# Designing a minibinder for a Nex18 protein

The target is the Nex18 symbiotically induced protein from Chitinophagaceae, possibly one domain of a longer chain. The binder is a 63-residue miniprotein with three helices.

Target sequence: MYLIPAKGNLVEVAQANPDFSYLVAAVLRASTGATNIAGVLTSAGPFTLFAPTNSAFIDAGFATIDDINAADPDVLAAILTYHVVAGRVFSSDLTNDATPATANGQTVTIGISGSGATVKGMANATASNITAANIMARNGVVHVIDKVLLPQ

Starting binder: SLIRRFMKFFQKFIREYKEEGGSRSPEEMEREFRRYLEREGDFSEEEREMFMNKGRSIMRMMQ

Co-folded model of the target and the binder:
């Protein structure tokens, strides 16, 4: 039996991947406000993080890192906590139409089909594709998604 | 895109609202966001309602 060793906590895993540079900037910016998101994501957890790519942030209205650094930190925190689910939820644990609760209290909707897995925020017009799953962190799991999740 | 327009517009509102010392009350923020949408309005009524719905959600979560 072989296990892939975790490389770090959720923030460190995100920092190691250049396609999460917008996400890392958003976590750091959000943490300057009322909610210490970086502290949450580095705590014991465990957590599941639906991690949007840089292109997902651009599509959501953050054209550059400077736009993220200028964003209201509490707006970013509201969005980011919608991407966090308590516990380690591996892709094999996901079932079609499941509605797990996020750290902000609202749910997301899981889609499972022959063409892949999706996660949909309540205010998104279309589901976000899970483009890579089960990236291990010491305190959780990361699933890469191609749209920023928006709550209702 | 509509989401990009919403996000840039909403961020401008939040910045100005906080600079003017607006209360943290979600009810007041929502009321002032609706007035802001009407005042700045190059939006159709449908666009304003869509922006209002998205903004309301985020403002409630900022508490």
């Amino acid at each position: 039996m072989y296990l892939i060793p975790a490389k770090g906590n959720l923030v460190e895993v995100a920092q190691a991947n250049p396609d999460f540079s917008y996400l890392v900037a958003a976590v750091l910016r959000a943490s300057t406000g009322a909610t210490n998101i970086a502290g949450v994501l580095t705590s014991a957890g465990p957590f599941t993080l639906f991690a949007p790519t840089n292109s997902a942030f651009i599509d959501a209205g953050f054209a550059t890192i400077d736009d993220i650094n200028a964003a209201d930190p509490d707006v970013l925190a509201a969005i980011l906590t919608y991407h966090v689910v308590a516990g380690r939820v591996f892709s094999s644990d996901l079932t079609n139409d499941a509605t797990p609760a996020t750290a902000n209290g609202q749910t997301v909707t899981i889609g499972i089909s022959g063409s892949g897995a999706t996660v949909k925020g309540m205010a998104n017009a279309t589901a976000s594709n899970i483009t890579a799953a089960n990236i291990m962190a010491r305190n959780g799991v990361v699933h890469v998604i191609d749209k920023v999740l928006l709550p209702q | 895109s509509l989401i990009r327009r919403f996000m840039k517009f909403f961020q401008k509102f939040i910045r100005e609202y906080k600079e003017e010392g607006g209360s943290r009350s979600p009810e007041e923020m929502e009321r002032e966001f609706r007035r802001y949408l009407e005042r700045e309005g190059d939006f159709s009524e449908e666009e304003r309602e869509m922006f209002m719905n998205k903004g309301r959600s985020i403002m409630r979560m900022m508490q």

The site spans helical stretches of the target around Asp59 and Val75, neighboring loops, and the end of the chain near Pro151. It offers a mix of nonpolar, polar and acidic side chains.

Every structure and binding outcome here is computed, and none has been measured. Each step makes one or two replacements in the parent, the best binder so far. The first parent has no reliably modeled position on the target, so we begin without contacts to consult.

## Step 1: Binder Phe10 and Ile58

Relative to the parent, changing phenylalanine 10 to leucine in helix 1 and isoleucine 58 to valine in helix 3 seems to disfavor complex formation in the model. Both replacements shrink a hydrophobic side chain, which could leave less surface to bury. Neither design docks convincingly, however, and the two effects cannot be separated.

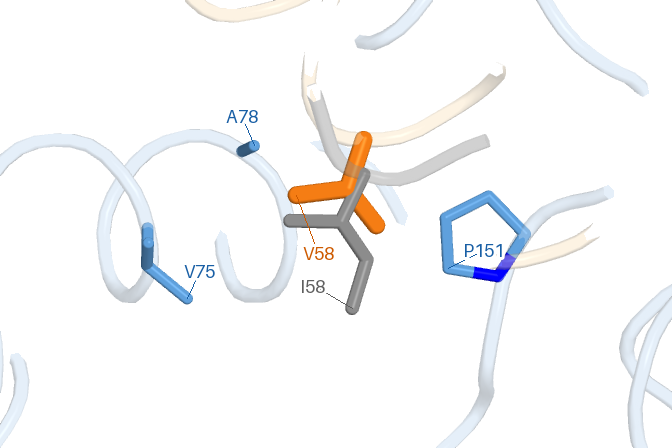
Binder isoleucine 58 to valine near target Val75, Ala78 and Pro151, with the old side chain gray, the new one orange and target residues blue. Throughout, dashed lines are the polar contacts of just the one model drawn; the text goes by what most predictions agree on, which may be fewer bonds.

## Step 2: Binder Met7

Let's talk about methionine 7 to valine, in helix 1. It is predicted to hurt binding. Valine is shorter, branches next to the backbone and suits a helix less well. Any of these might matter, but the complex remains too uncertain to tell.

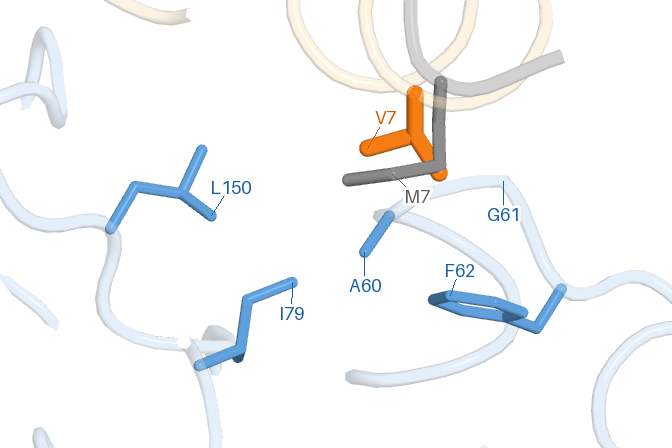
Binder methionine 7 to valine, with target Phe62, Ile79 and Leu150.

## Step 3: Binder Lys18

For lysine 18 to tyrosine, late in helix 1, the computed outcome is negative for binding. A flexible, positively charged side chain gives way to a neutral ring, though without a dependable pose we cannot point to a lost interaction.

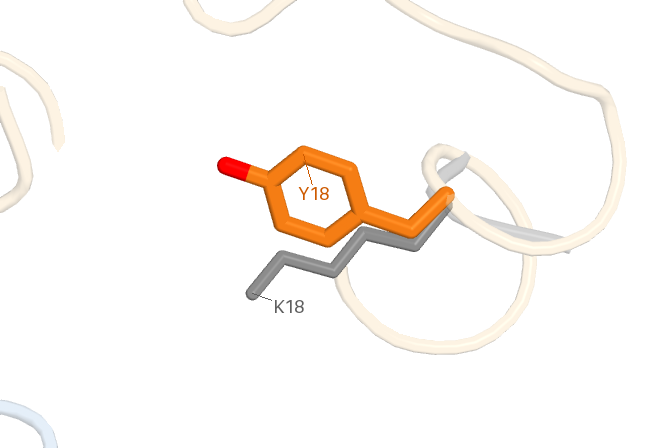
Binder lysine 18 to tyrosine, with the old binder laid onto the new pose and no target residue close enough to draw.

## Step 4: Binder Glu28

The predicted effect of glutamate 28 to aspartate, in helix 2, is about neutral. The side chain shortens but keeps its charge, and the binder's placement stays unresolved. The parent is kept.

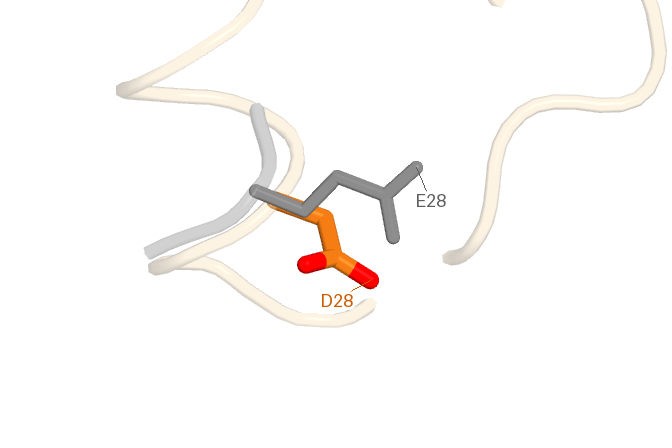
Binder glutamate 28 to aspartate, with no target residue close enough to draw.

## Step 5: Binder Arg4 and Ile14

Changing arginine 4 to serine and isoleucine 14 to methionine, both in helix 1, seems to leave modeled complex formation largely unaffected. One removes a charge and the other makes a hydrophobic side chain more flexible. A tie between two poorly placed binders says little about either position, and we keep neither replacement.

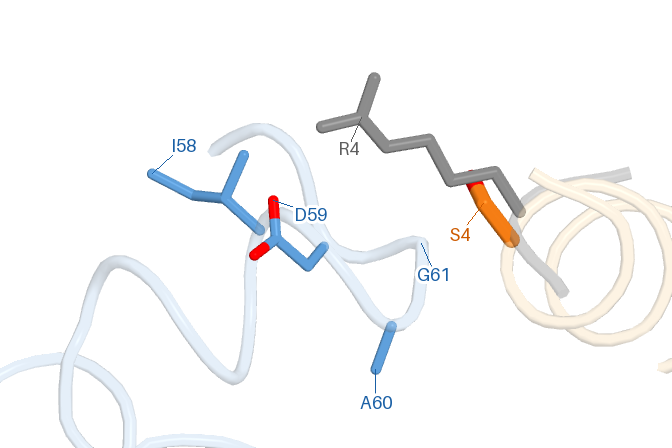
Binder arginine 4 to serine, with target Ile58, Asp59, Ala60 and Gly61.

## Step 6: Binder Ile3 and Met7

Next come isoleucine 3 to valine and methionine 7 to leucine, a turn apart in helix 1. Together they are expected to hurt binding. Leucine is hydrophobic and comfortable in a helix, so shape may matter at position 7. But the shorter residue at position 3 could equally be responsible, and there is no trustworthy pose to check.

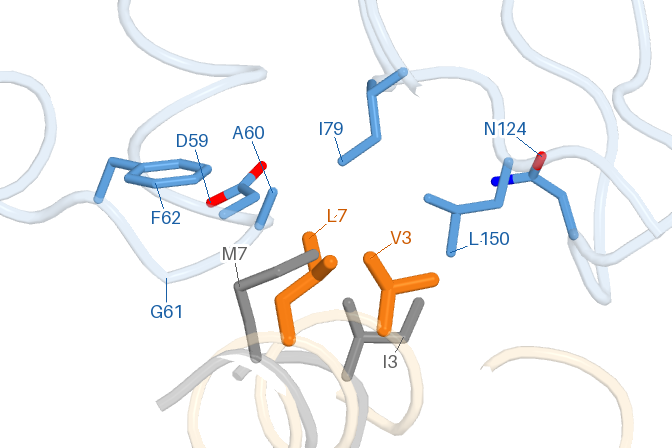
Binder isoleucine 3 to valine and methionine 7 to leucine, with target Ala60, Phe62, Ile79 and Leu150.

## Step 7: Binder Met7

Comparing methionine 7 to lysine with the parent, the computed outcome is negative for binding. Lysine is long and unbranched like methionine, but charged. With the valine result, this suggests that the position needs both reach and nonpolar character, although the binder still has no clear place on the target.

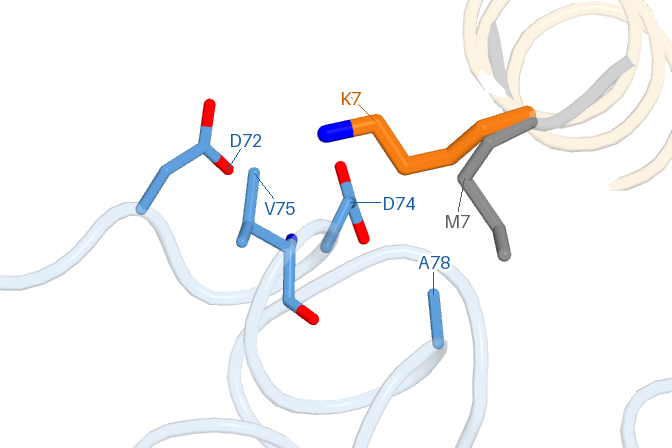
Binder methionine 7 to lysine, with the old binder laid onto the new pose and target Asp72, Asp74, Val75 and Ala78 drawn.

## Step 8: Binder Ser57

The effect of serine 57 to alanine, in helix 3, is predicted to be positive. A credible pose now appears, with the binder's Ala57 resting against target Pro151 and Gln152. Alanine favors helices more than serine does, and its methyl group suits a nonpolar proline ring. Either property may help settle the helix onto the target. This design becomes the parent.

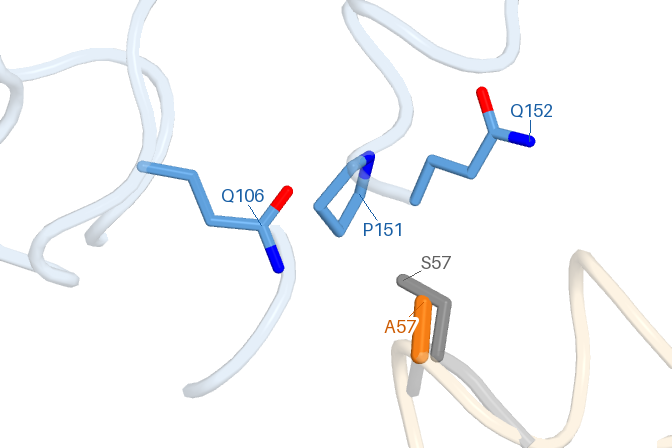
Binder serine 57 to alanine, with target Gln106, Pro151 and Gln152.

## Step 9: Binder Gln11

Relative to the parent, glutamine 11 to leucine, in helix 1, seems to strongly favor complex formation in the model. The glutamine touches target Ala71 and hydrogen-bonds to the backbone of target Asp72. Leucine gives up that bond, keeps Ala71 and adds target Phe62 and Val75. Elsewhere, binder Lys54 comes to lie against target Ala123.

Covering this hydrophobic patch is probably worth more than the hydrogen bond, which water can also supply. Leu11 is carried forward.

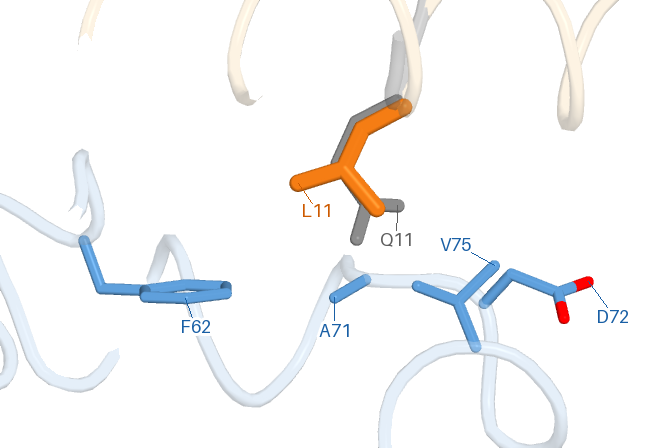
Binder glutamine 11 to leucine, with target Phe62, Ala71, Asp72 and Val75.

## Step 10: Binder Ile3 and Phe9

Let's look at isoleucine 3 to glutamate with phenylalanine 9 to tyrosine, both in helix 1. The pair barely changes predicted binding. The isoleucine sits against target Ala60 and Leu150. Glutamate keeps Leu150 and trades Ala60 for hydrogen bonds to target Asn124 and the backbone of Ala125. Neither ring at position 9 makes a lasting contact.

Meanwhile, binder Ile58 gains target Pro151 and binder Lys54 loses its packing against target Ala123. The gains and losses may simply cancel, and the parent stays.

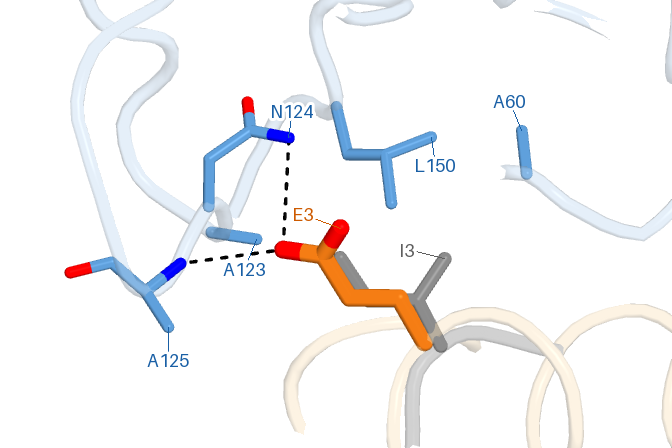
Binder isoleucine 3 to glutamate, with target Ala60, Asn124, Ala125 and Leu150.

## Step 11: Binder Lys54

For lysine 54 to isoleucine, in helix 3, the computed outcome is strongly negative for binding. Lysine both lies against target Ala123 and hydrogen-bonds to its backbone, while isoleucine can only do the former. Binder Met7 also loses target Ile79 while gaining Ala60, and binder Met61 loses target Gln106. The binder may be seated less well overall, so the missing hydrogen bond need not be the cause.

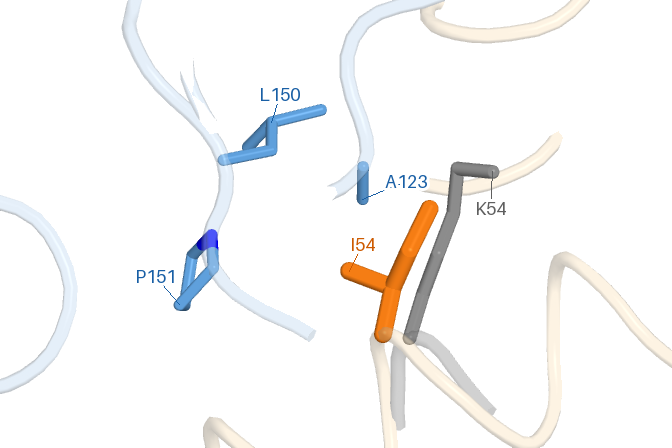
Binder lysine 54 to isoleucine, with target Ala123, Leu150 and Pro151.

## Step 12: Binder Met7 and Arg24

The predicted effect of methionine 7 to isoleucine in helix 1, with arginine 24 to lysine in the following loop, is strongly negative. Methionine reaches target Phe62 and Ile79, whereas isoleucine reaches only Phe62. Arginine just grazes target Asp74, and lysine holds no contact.

Lost reach at position 7 would fit the earlier valine and leucine results, but the loop replacement may share the blame.

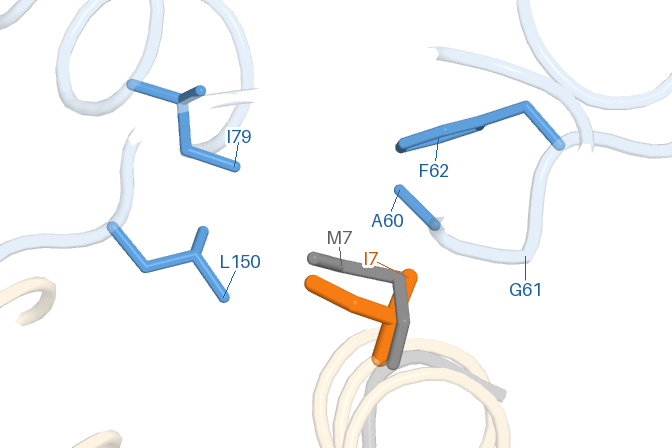
Binder methionine 7 to isoleucine, with target Phe62, Ile79 and Leu150.

## Step 13: Binder Glu20 and Lys54

Relative to the parent, glutamate 20 to arginine in helix 1, together with lysine 54 to isoleucine, seems to favor modeled complex formation. Position 20 makes no persistent contact before or after. Ile54 again keeps target Ala123 without the hydrogen bond, and this time binder Ile58 gains target Pro151.

The contacts do not explain the reversal from step 11. The added arginine might act at a distance, making the binder more positive opposite an acidic site, but it is never tested alone. Both replacements enter the parent.

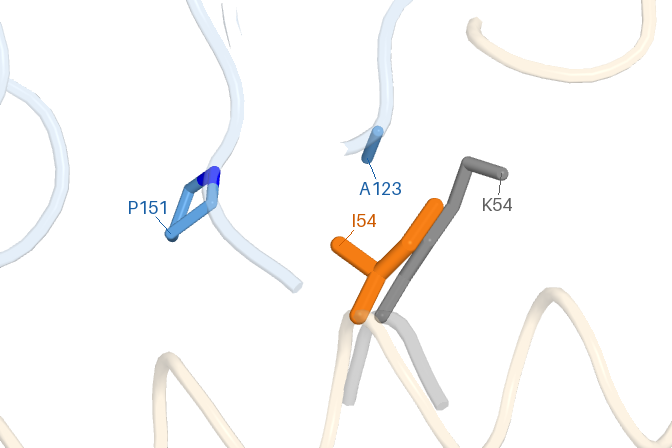
Binder lysine 54 to isoleucine, with target Ala123 and Pro151.

## Step 14: Binder Leu11

Consider leucine 11 to lysine, in helix 1. It is predicted to hurt binding badly. Leucine nestles among target Phe62, Ala71 and Val75, and with lysine the model can no longer place the binder reliably. Burying a charge in that patch is likely costly, which agrees with leucine's advantage over polar glutamine.

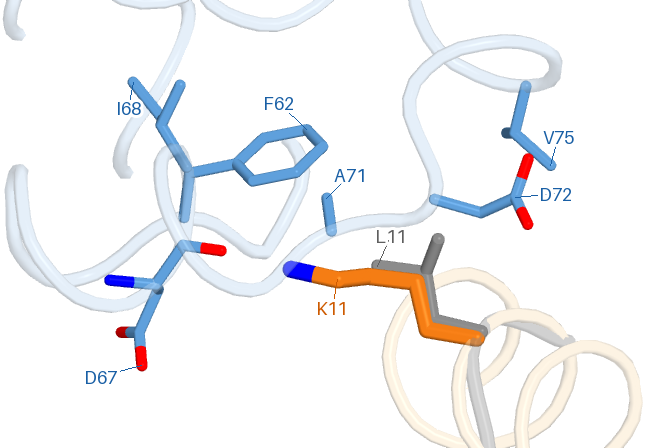
Binder leucine 11 to lysine, with the variant laid onto the parent's pose and target Phe62, Ala71, Asp72 and Val75 drawn.

## Step 15: Binder Ile58 and Met61

For isoleucine 58 to phenylalanine with methionine 61 to isoleucine, both in helix 3, the computed outcome is strongly negative for binding. In the parent, Ile58 fits against target Val75, Ile79 and Pro151, while Met61 stretches across target Ala78, Asn104, Gln106 and Pro151. The variant has no dependable pose. The ring may be too bulky, the branched residue too short, or both.

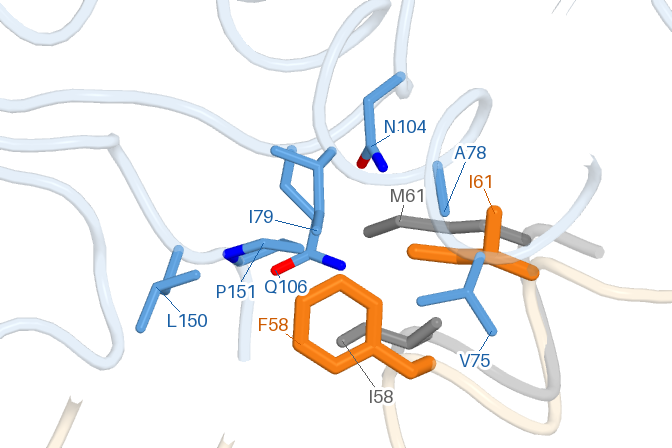
Binder isoleucine 58 to phenylalanine and methionine 61 to isoleucine, with target Val75, Ala78, Ile79, Gln106 and Pro151.

## Step 16: Binder Ile54 and Ile58

The effect of isoleucine 54 to valine with isoleucine 58 to methionine, also in helix 3, is predicted to be strongly negative. The parent's isoleucines cover target Ala123 and the patch around Val75, Ile79 and Pro151, respectively, but the variant's placement becomes uncertain. Both new residues are hydrophobic, so shape probably matters here, though we cannot say at which position.

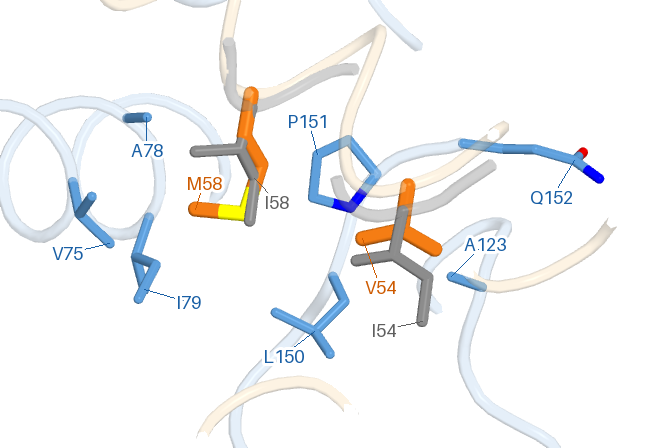
Binder isoleucine 54 to valine and isoleucine 58 to methionine, with target Val75, Ile79, Ala123 and Pro151.

## Step 17: Binder Lys12

Changing lysine 12 to arginine, in helix 1, seems to leave predicted complex formation about the same. Neither side chain stays in touch with the target and the charge is preserved, so there is little reason for a difference. The parent is retained.

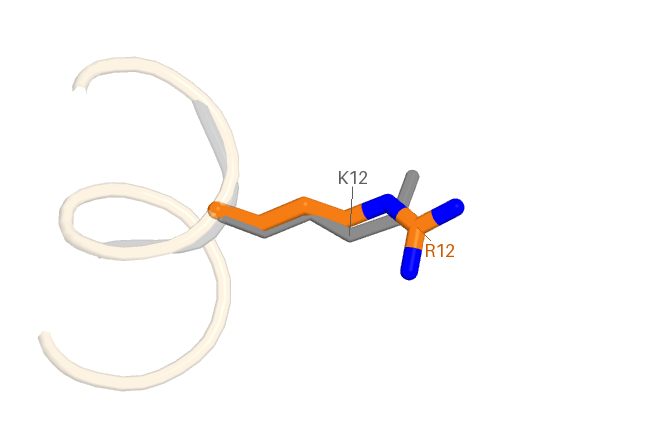
Binder lysine 12 to arginine, with no target residue close enough to draw.

## Step 18: Binder Lys18

Let's revisit lysine 18 to tyrosine, now in the current parent. It is expected to hurt binding. Lysine lies against target Asp72 and forms salt bridges with Asp72 and Asp74, while tyrosine only brushes Asp72. Binder Ile54 picks up target Leu150, apparently without making up the loss. This acidic edge seems to prefer a positive partner, consistent with step 3.

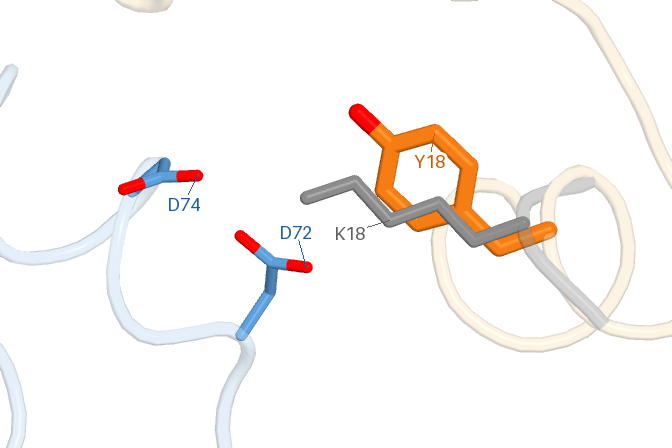
Binder lysine 18 to tyrosine, with target Asp72 and Asp74.

## The resulting design

The best design comes from step 13. It carries glutamine 11 to leucine, glutamate 20 to arginine, lysine 54 to isoleucine and serine 57 to alanine. It is predicted to bind far better than the starting binder, through a confidently modeled interface.

Final binder: SLIRRFMKFFLKFIREYKERGGSRSPEEMEREFRRYLEREGDFSEEEREMFMNIGRAIMRMMQ

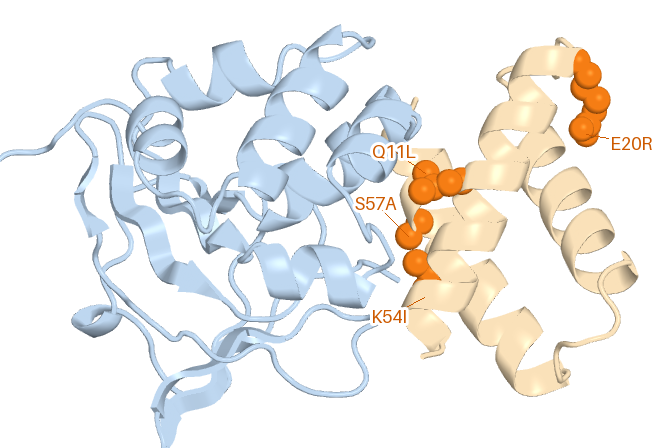
The whole final complex, with the target pale blue, the binder pale orange and side chains that differ from the start as orange spheres.

## What this target wants

The predictions favor a hydrophobic face built from helices 1 and 3. In helix 1, binder position 11 wants a nonpolar side chain such as leucine against target Phe62, Ala71 and Val75. Position 7 does best with methionine, long and flexible enough to reach target Phe62 and Ile79. Binder Ile3, Phe10 and Ile14 extend this face, though none is tested alone.

In helix 3, the models favor a small, nonpolar alanine at position 57 against target Pro151 and Gln152. Binder Ile58 and Met61 meet the same proline and are best retained, though the evidence comes from paired replacements. Binder Asn53 and Met62 add contacts with target Gln152 and with Asp74 and Val75, respectively. Isoleucine at position 54, against target Ala123, is favored only alongside binder Arg20.

At the rim, positive side chains meet the target's aspartates. Binder Lys18 pairs with Asp72 and Asp74, and binder Arg4 with Asp59, although only the lysine's predicted value is shown by a single replacement.

The predictions argue against polar or charged residues at position 11, shorter or charged ones at position 7, and giving up the charge at position 18. They also discourage treating hydrophobic side chains in helix 3 as interchangeable.